# Side-chain swaps in a nanobody against an ABM domain-containing protein

Target, an ABM domain-containing protein: MVSLEFDLSTESESDAFFGAFFKFVEAASIQDADSISVRSDPAGDHLTKVVTFEDELQADQFKTYWTQRRRWLGL

Starting nanobody, numbered sequentially along the chain: QVQLQESGGGLVQPGGSLTLSCAASGYTSGILEMGWFRQAPGKENEGVAAIDWGDGETTYADSVKGRFTISRDNAKDTVYLRMNSLKPEDTAIYYCASQNFYRSTGAIQNYWGQGTQVTVSS

Predicted complex (target, then binder):
């Protein structure tokens, strides 16, 4: 299990982030939804998201996907 | 490998219209989304529009909303950017881009076309 933190700037970016997360799960054909999750950091800012992945490869895949997605959104 | 080929750029007067197209070829399975970026002289590359390959959801930069429309061909790996009410500030090189997921290698790859010039001038 690998966890990454994402610090988002606005509620609009937070909505886009959740959209990207679900699109990634669909595209990667992840059949065990319990193995990948997203949550707000309970100890931090409500705009900090923590995503838990099966492994580093999956984490790198999502990080790459979100990075390009942010560029299209102008974020 | 994926190749992206843009077409449809050119010179147009303010208030005019152009439609850009971008055809993807090669290993096109796993396309997640395709869209357009642009780069004006002396400026950074900026996102213009994108379309999700799964559900067709579209995204637009605020500066082009209501004037530009992105669409895809249902039968092909091709996207279009219809640009209406063009302004001088829309002058840029427009780049097609795609983001692809390769399950066999576990890679997400970004591909870019060579760019097509759009010039909006009197």
């Amino acid at each position: 299990m690998v966890s990454l933190e994402f610090d988002l700037s606005t509620e609009s970016e937070s909505d886009a982030f959740f959209g990207a997360f679900f699109k990634f799960v669909e595209a990667a054909s992840i059949q065990d939804a319990d193995s990948i999750s997203v949550r707000s950091d309970p100890a931090g800012d409500h705009l900090t998201k923590v995503v838990t992945f099966e492994d580093e490869l999956q984490a790198d895949q999502f990080k790459t996907y979100w990075t390009q997605r942010r560029r299209w959104l102008g974020l | 490998q994926v190749q992206l080929q843009e077409s449809g750029g050119g010179l147009v007067q303010p208030g005019g219209s152009l439609t850009l197209s971008c055809a993807a070829s090669g290993y096109t399975s796993g396309i997640l989304e395709m869209g357009w970026f642009r780069q004006a002289p002396g400026k950074e590359n900026e996102g213009v529009a994108a379309i999700d390959w799964g559900d067709g959801e579209t995204t637009y930069a605020d500066s082009v909303k209501g004037r530009f429309t992105i669409s895809r061909d249902n039968a092909k790996d091709t996207v279009y950017l219809r640009m209406n009410s063009l302004k001088p500030e829309d002058t840029a090189i427009y780049y097609c881009a795609s983001q692809n997921f390769y399950r066999s290698t576990g890679a997400i790859q970004n591909y870019w076309g060579q760019g097509t010039q759009v010039t909006v001038s009197s």

All structures and binding effects described here are computed predictions, with no laboratory measurement behind them.

Trial 1. Q99L changed a CDR3 glutamine that hydrogen-bonded to the backbone of target Tyr65 and lay against that residue and Gln68. The swap was computed to be strongly unfavorable, so the starting design remained the reference. No reliable bound structure emerged. Leucine is similar in size but has no amide, which suggests that the hydrogen bond mattered.

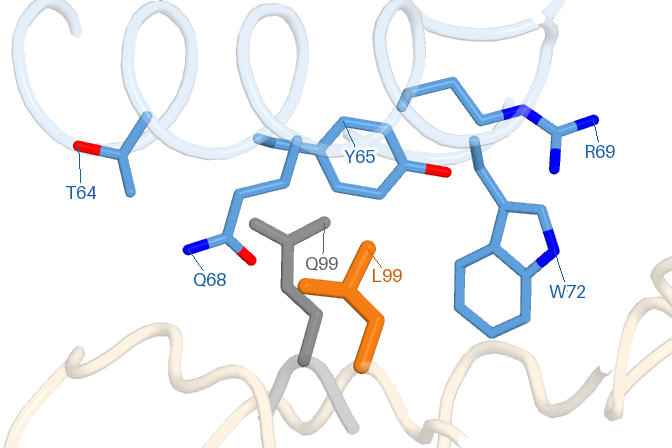
Q99L near target Tyr65 and Gln68, with the old side chain gray, the new one orange and target residues blue. Here and below, any dashes link polar atoms that lie close in one sampled model; only those that persist from model to model count as bonds in the text.

Trial 2. In E33W/F101Q/G106Y, CDR1's Glu33 had formed a salt bridge with target Arg69 and touched Trp72. In CDR3, Phe101 had rested on target Ala28 and Gln61, and Gly106's backbone had hydrogen-bonded to Gln61. The set was expected to reduce affinity sharply and was dropped. Its placement was uncertain, leaving lost charge, lost nonpolar contact and added bulk all plausible causes.

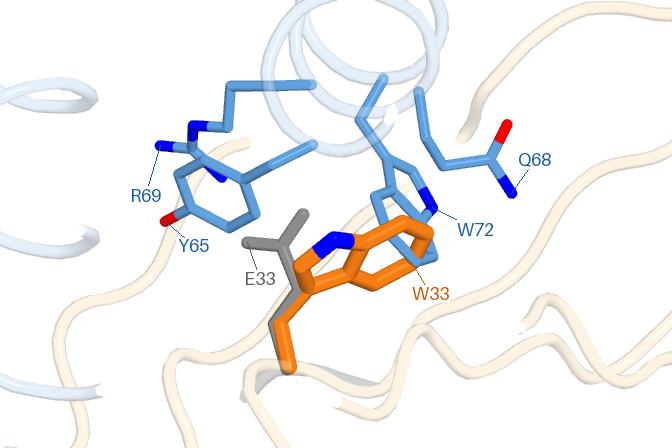
E33W, overlaid on the earlier design's pose, near target Arg69 and Trp72.

Trial 3. E33P/D55N/R103F replaced Glu33, the partner of target Arg69, along with CDR2's Asp55, salt-bridged to target Lys23, and CDR3's Arg103, which grazed target Ala28 and Ser29. This combination was computed to be highly unfavorable, and the reference stood. The model found no convincing docking. Removing two acids that faced positive charges may have been costly, and proline could also have strained CDR1.

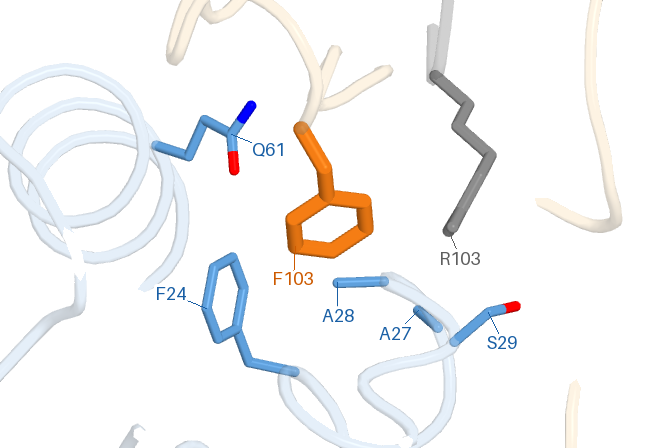
R103F, overlaid on the earlier design's pose, near target Ala28 and Ser29.

Trial 4. I108L altered a CDR3 residue nestled against target Phe24, Gln61 and Thr64. It was expected to enhance affinity, and the variant became the reference. Leu108 kept Gln61 and Thr64 while trading Phe24 for Tyr65, and binder Asn110 gained a hydrogen bond to target Gln68. Leucine branches one carbon farther from the backbone than isoleucine, a shape that probably suited this helical surface better.

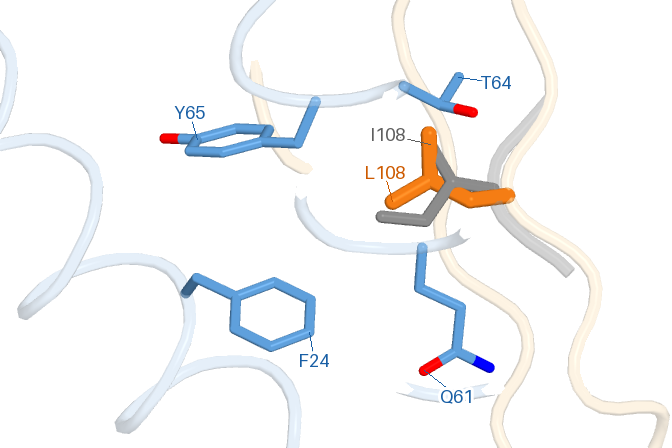
I108L among target Phe24, Gln61, Thr64 and Tyr65.

Trial 5. E33K/A97M/L108I changed the acid paired with target Arg69, a CDR3 alanine touching target Trp72, and the leucine against target Gln61, Thr64 and Tyr65. A large reduction in affinity was expected, and none of the swaps was kept. Without a dependable structure the causes are conjectural: lysine could repel Arg69, methionine could crowd Trp72, and isoleucine reversed the previous gain.

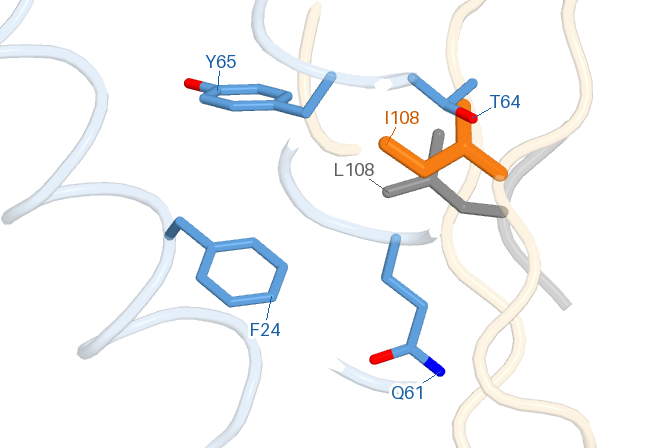
L108I, overlaid on the earlier design's pose, near target Gln61, Thr64 and Tyr65.

Trial 6. L32F/F101H involved CDR1's Leu32, which contacted target Ala27 and Tyr65, and Phe101, which now covered target Ala27, Ala28 and Gln61. The pair was computed to be unfavorable and was set aside. Phe32 kept the same partners, but His101 only brushed Gln61. Binder Gln99 gained a hydrogen bond to target Thr64's backbone, while binder Ala97 and Asn110 lost their contacts. The more polar histidine may have been a poor cover for two alanines, though it was not tested alone.

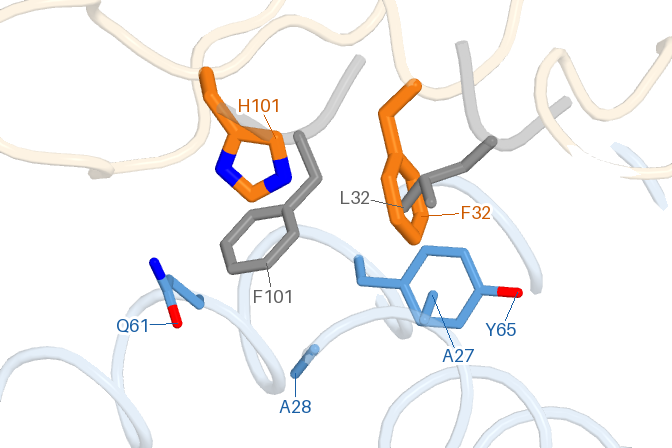
L32F/F101H near target Ala27, Ala28, Gln61 and Tyr65.

Trial 7. R103Q replaced an arginine that, in this reference, touched and hydrogen-bonded to Ser29 in a target loop. Affinity was expected to stay about the same, and Arg103 was retained. Glutamine preserved the Ser29 bond and added one to the backbone of target Ala27. Hydrogen bonding apparently served here without a positive charge.

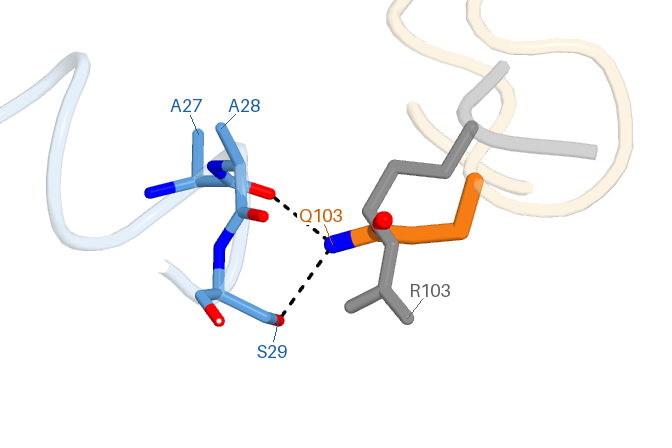
R103Q beside target Ala27, Ala28 and Ser29.

Trial 8. L108Y put an aromatic ring in place of the leucine lying against target Gln61, Thr64 and Tyr65. It was computed to be very unfavorable, so Leu108 stayed. The complex could not be modelled with confidence. A site that accepted both isoleucine and leucine probably lacked room for a long, rigid tyrosine.

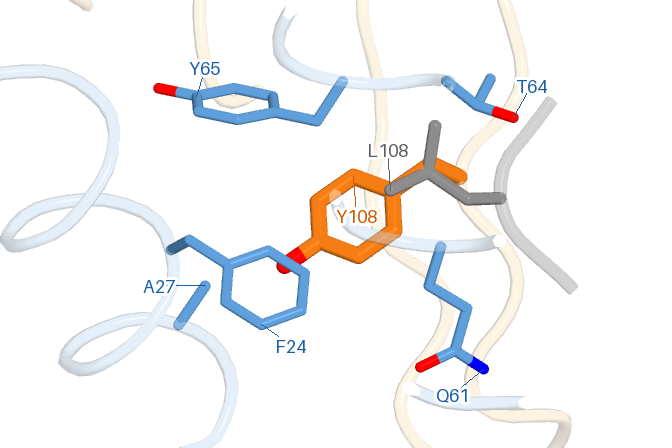
L108Y near target Phe24, Gln61, Thr64 and Tyr65.

Trial 9. N110F changed the CDR3 asparagine that leaned on target Gln68 and hydrogen-bonded to it. The swap was expected to reduce affinity greatly and was discarded. No clear binding arrangement was found. Two amides can pair through hydrogen bonds, whereas phenylalanine likely brought extra bulk and nothing to satisfy Gln68.

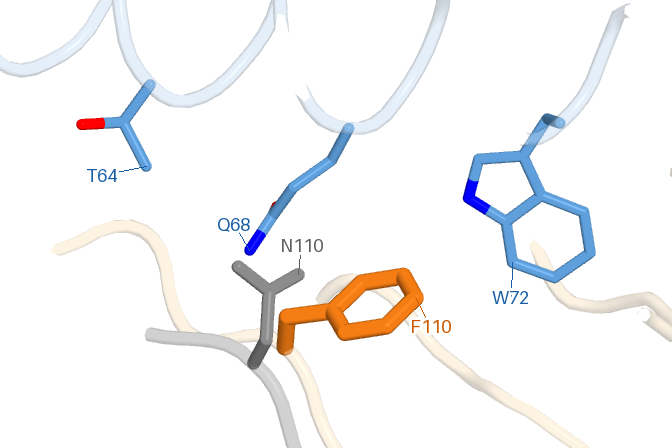
N110F near target Thr64, Gln68 and Trp72.

Trial 10. F101L/G106Q replaced the ring over target Ala27, Ala28 and Gln61, and the glycine whose backbone bonded to Gln61. The pair was computed to be favorable and formed the new reference. Leu101 still touched Ala28 and Gln61, Gln106 kept the backbone bond, and binder Ser104 added another to Gln61. However, binder Asp52 lost its salt bridge to target Lys23, and binder Asn110 no longer packed against target Gln68. CDR3 may have settled better around Gln61, but neither swap can be credited separately.

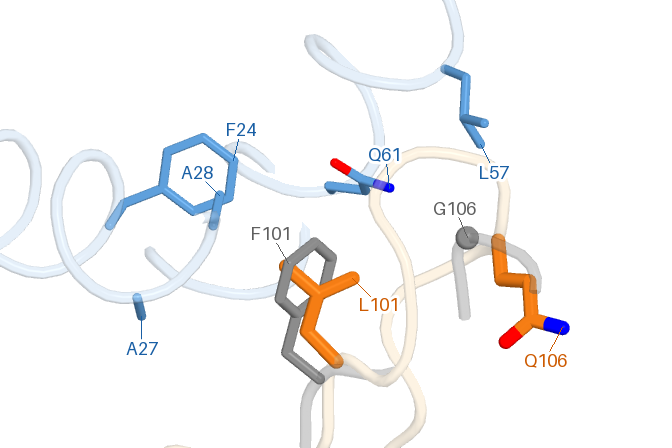
F101L/G106Q near target Ala27, Ala28, Leu57 and Gln61.

Trial 11. A107I enlarged a CDR3 alanine that only just reached target Leu57. It was expected to reduce affinity, and the reference was unchanged. Ile107 merely grazed target Gln61, which lost its contact with binder Leu101 and its bonds to binder Ser104 and Gln106. Gains at target Lys23, Ala27 and Ser29 evidently did not compensate. In this loop, isoleucine seemed to disturb its neighbors without finding a good contact itself.

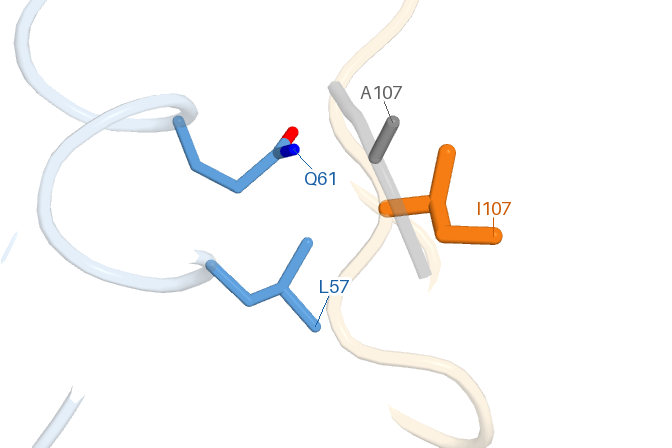
A107I near target Leu57 and Gln61.

Trial 12. G35L/E57D changed a CDR1 glycine at the edge of target Trp72 and a CDR2 glutamate salt-bridged to target Lys23. The combination was computed to be strongly unfavorable and went no further. The binder had no trustworthy placement. Leucine may have filled space that Trp72 needed, or the shorter aspartate may have fallen short of Lys23.

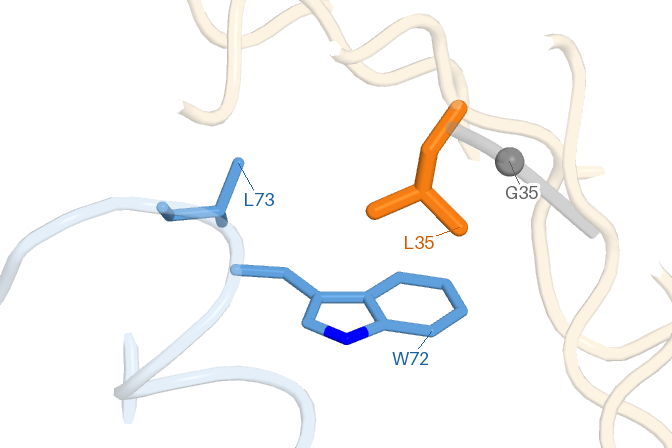
G35L beside target Trp72 and Leu73.

Trial 13. In G35Q/A50G/D52I, Gly35 had skimmed target Trp72, CDR2's Ala50 had pressed against it, and Asp52 had lightly touched target Lys23 and Tyr65. Affinity was expected to fall steeply, so the reference held. The modelled complex was too uncertain to interpret. Reshaping the space around Trp72 or removing an acid near Lys23 could each have contributed.

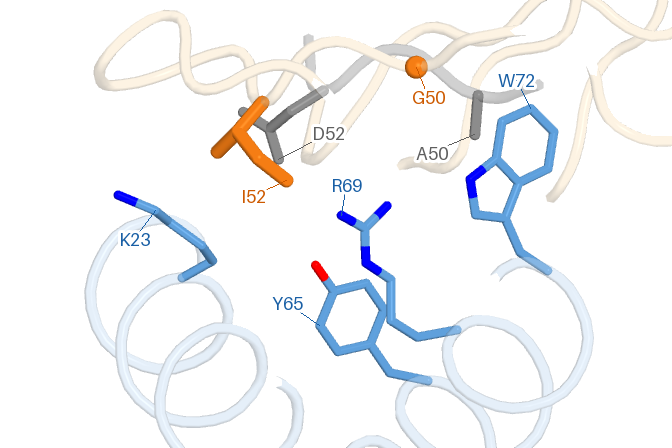
D52I and A50G near target Lys23, Tyr65, Arg69 and Trp72.

Trial 14. N100V/L101F/A107I changed three CDR3 residues: Asn100 had no stable target contact, Leu101 touched target Ala28 and Gln61, and Ala107 grazed target Leu57. Together they were expected to enhance affinity, and this became the reference. Val100 remained off the target, Phe101 covered Ala27 and Ala28, and Ile107 packed against Leu57. Binder Asp52 regained its salt bridge to target Lys23 and binder Arg103 bonded to target Ala27's backbone, although several Gln61 contacts disappeared. Since A107I alone had been computed to be unfavorable, its neighbors may have positioned it to reach Leu57.

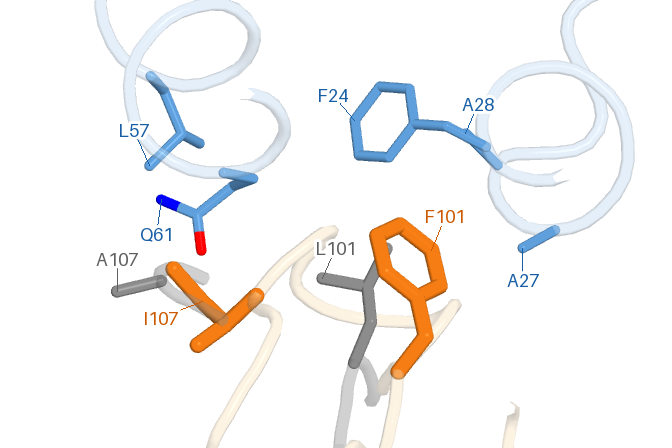
L101F and A107I near target Ala27, Ala28, Leu57 and Gln61.

Trial 15. G35S/I107D replaced the glycine bordering target Trp72 and the isoleucine on target Leu57. The pair was computed to be highly unfavorable and was not adopted. No credible pose resulted. A charged aspartate is a poor partner for leucine, though even a small serine might have crowded Trp72.

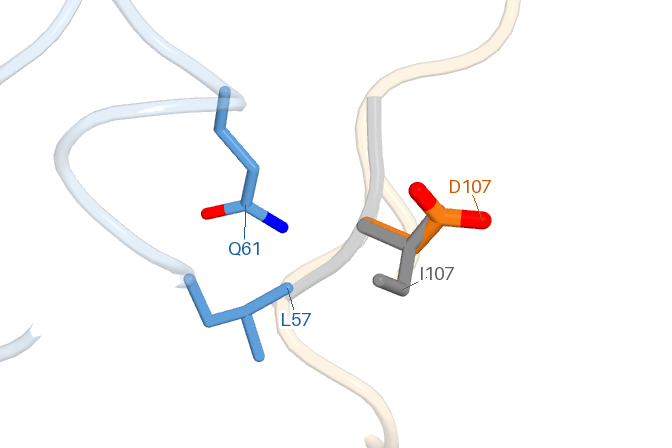
I107D near target Leu57 and Gln61.

Trial 16. F101K exchanged the ring covering target Ala27 and Ala28 for a flexible, charged side chain. A major reduction in affinity was expected, and Phe101 stayed. The prediction did not settle on a bound structure. Alanine methyl groups cannot compensate a charge, so this patch probably preferred a nonpolar cover.

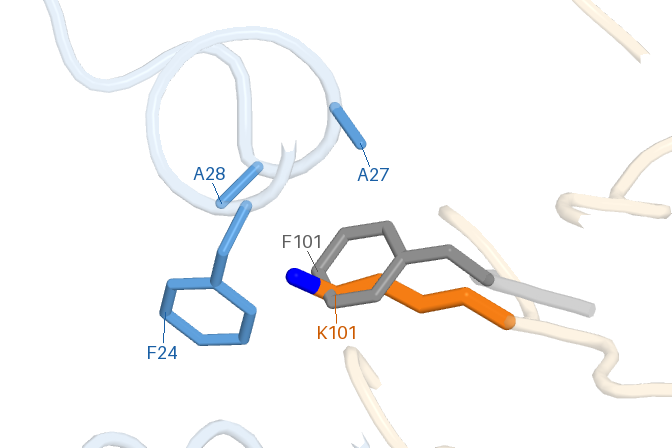
F101K near target Phe24, Ala27 and Ala28.

Trial 17. In D55N/R103N/L108F, Asp55 had paired with target Lys23, and Arg103 had bonded to target Ser29 and the backbones of Glu26 and Ala27. Leu108 had contacted target Thr64 and Tyr65, with its backbone bonded to Gln61. The set was computed to be very unfavorable, leaving the reference in place. Docking was again unreliable. Lost charge, shorter reach and an oversized ring, as suspected with Tyr108, were all possible reasons.

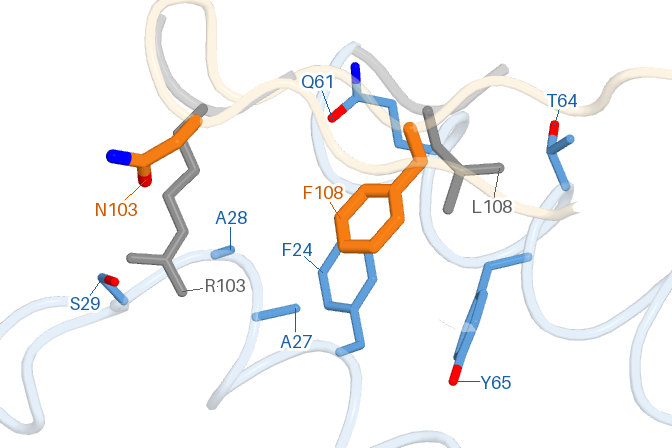
L108F and R103N near target Ala27, Ser29, Gln61, Thr64 and Tyr65.

Trial 18. Q99L/F101I/L108I changed the glutamine bonded to target Tyr65's backbone, the ring on target Ala27 and Ala28, and the leucine on target Thr64 and Tyr65. It was expected to reduce affinity substantially and was not kept. Leu99 touched target Tyr65, Gln68 and Trp72 but lacked the hydrogen bond, Ile101 held only Ala28, and Ile108 shifted toward target Phe24. Binder Ala97 also lost Trp72, and binder Arg103 its bond to target Ser29. As trial 1 suggested, nonpolar contact at position 99 seemed a poor substitute for the amide.

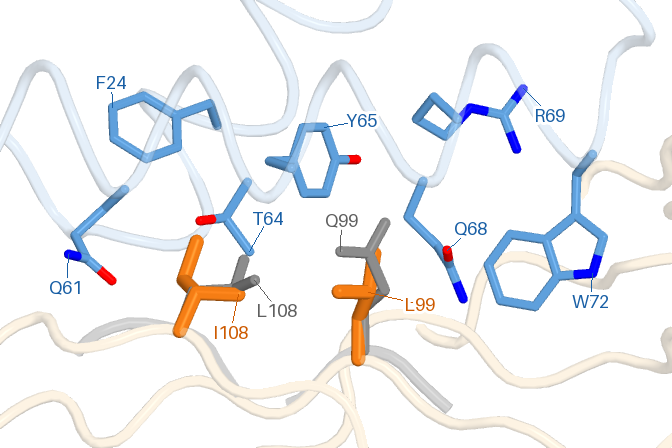
Q99L and L108I near target Phe24, Tyr65, Gln68 and Trp72.

The best design came from trial 14 and differed from the start by N100V/G106Q/A107I/I108L, all in CDR3. It was computed to be far more favorable than the starting nanobody, with moderate confidence in the modelled interface.

Final sequence: QVQLQESGGGLVQPGGSLTLSCAASGYTSGILEMGWFRQAPGKENEGVAAIDWGDGETTYADSVKGRFTISRDNAKDTVYLRMNSLKPEDTAIYYCASQVFYRSTQILQNYWGQGTQVTVSS

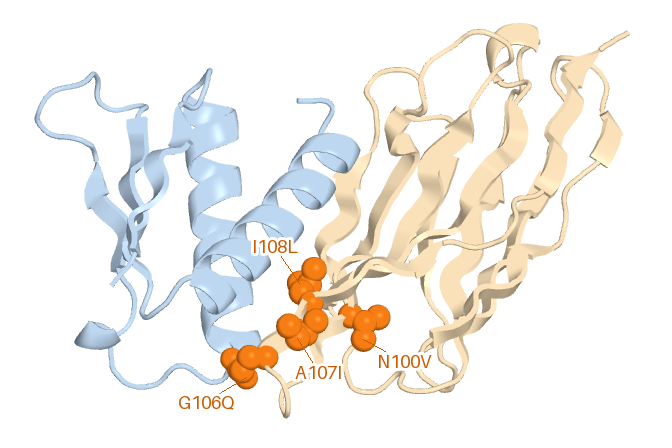
The final complex, with the target pale blue, the binder pale orange and side chains that differ from the start shown as orange spheres.

For this target, the predictions favor a nonpolar residue at binder position 101 over target Ala27 and Ala28, and leucine at 108 against target Thr64 and Tyr65. Isoleucine at 107 suited target Leu57, but only alongside Val100 and Phe101. They also favor amides at binder positions 99 and 110, facing Tyr65's backbone and target Gln68, and a hydrogen-bonding arginine or glutamine at 103 near target Ser29.

Other preferences rest on modelled contacts and combined swaps. Binder Glu33 paired with target Arg69, and binder Asp52, Asp55 and Glu57 with target Lys23, which argues for keeping those acids. Target Trp72 sat among the binder's small Gly35, Ala50 and Ala97 and its framework Phe37, with backbone bonds from binder Trp36 and Ala49, so that space is probably best left open. The clearest things to avoid, according to the predictions, are lysine at 101, tyrosine at 108, and nonpolar replacements for the amides at 99 and 110.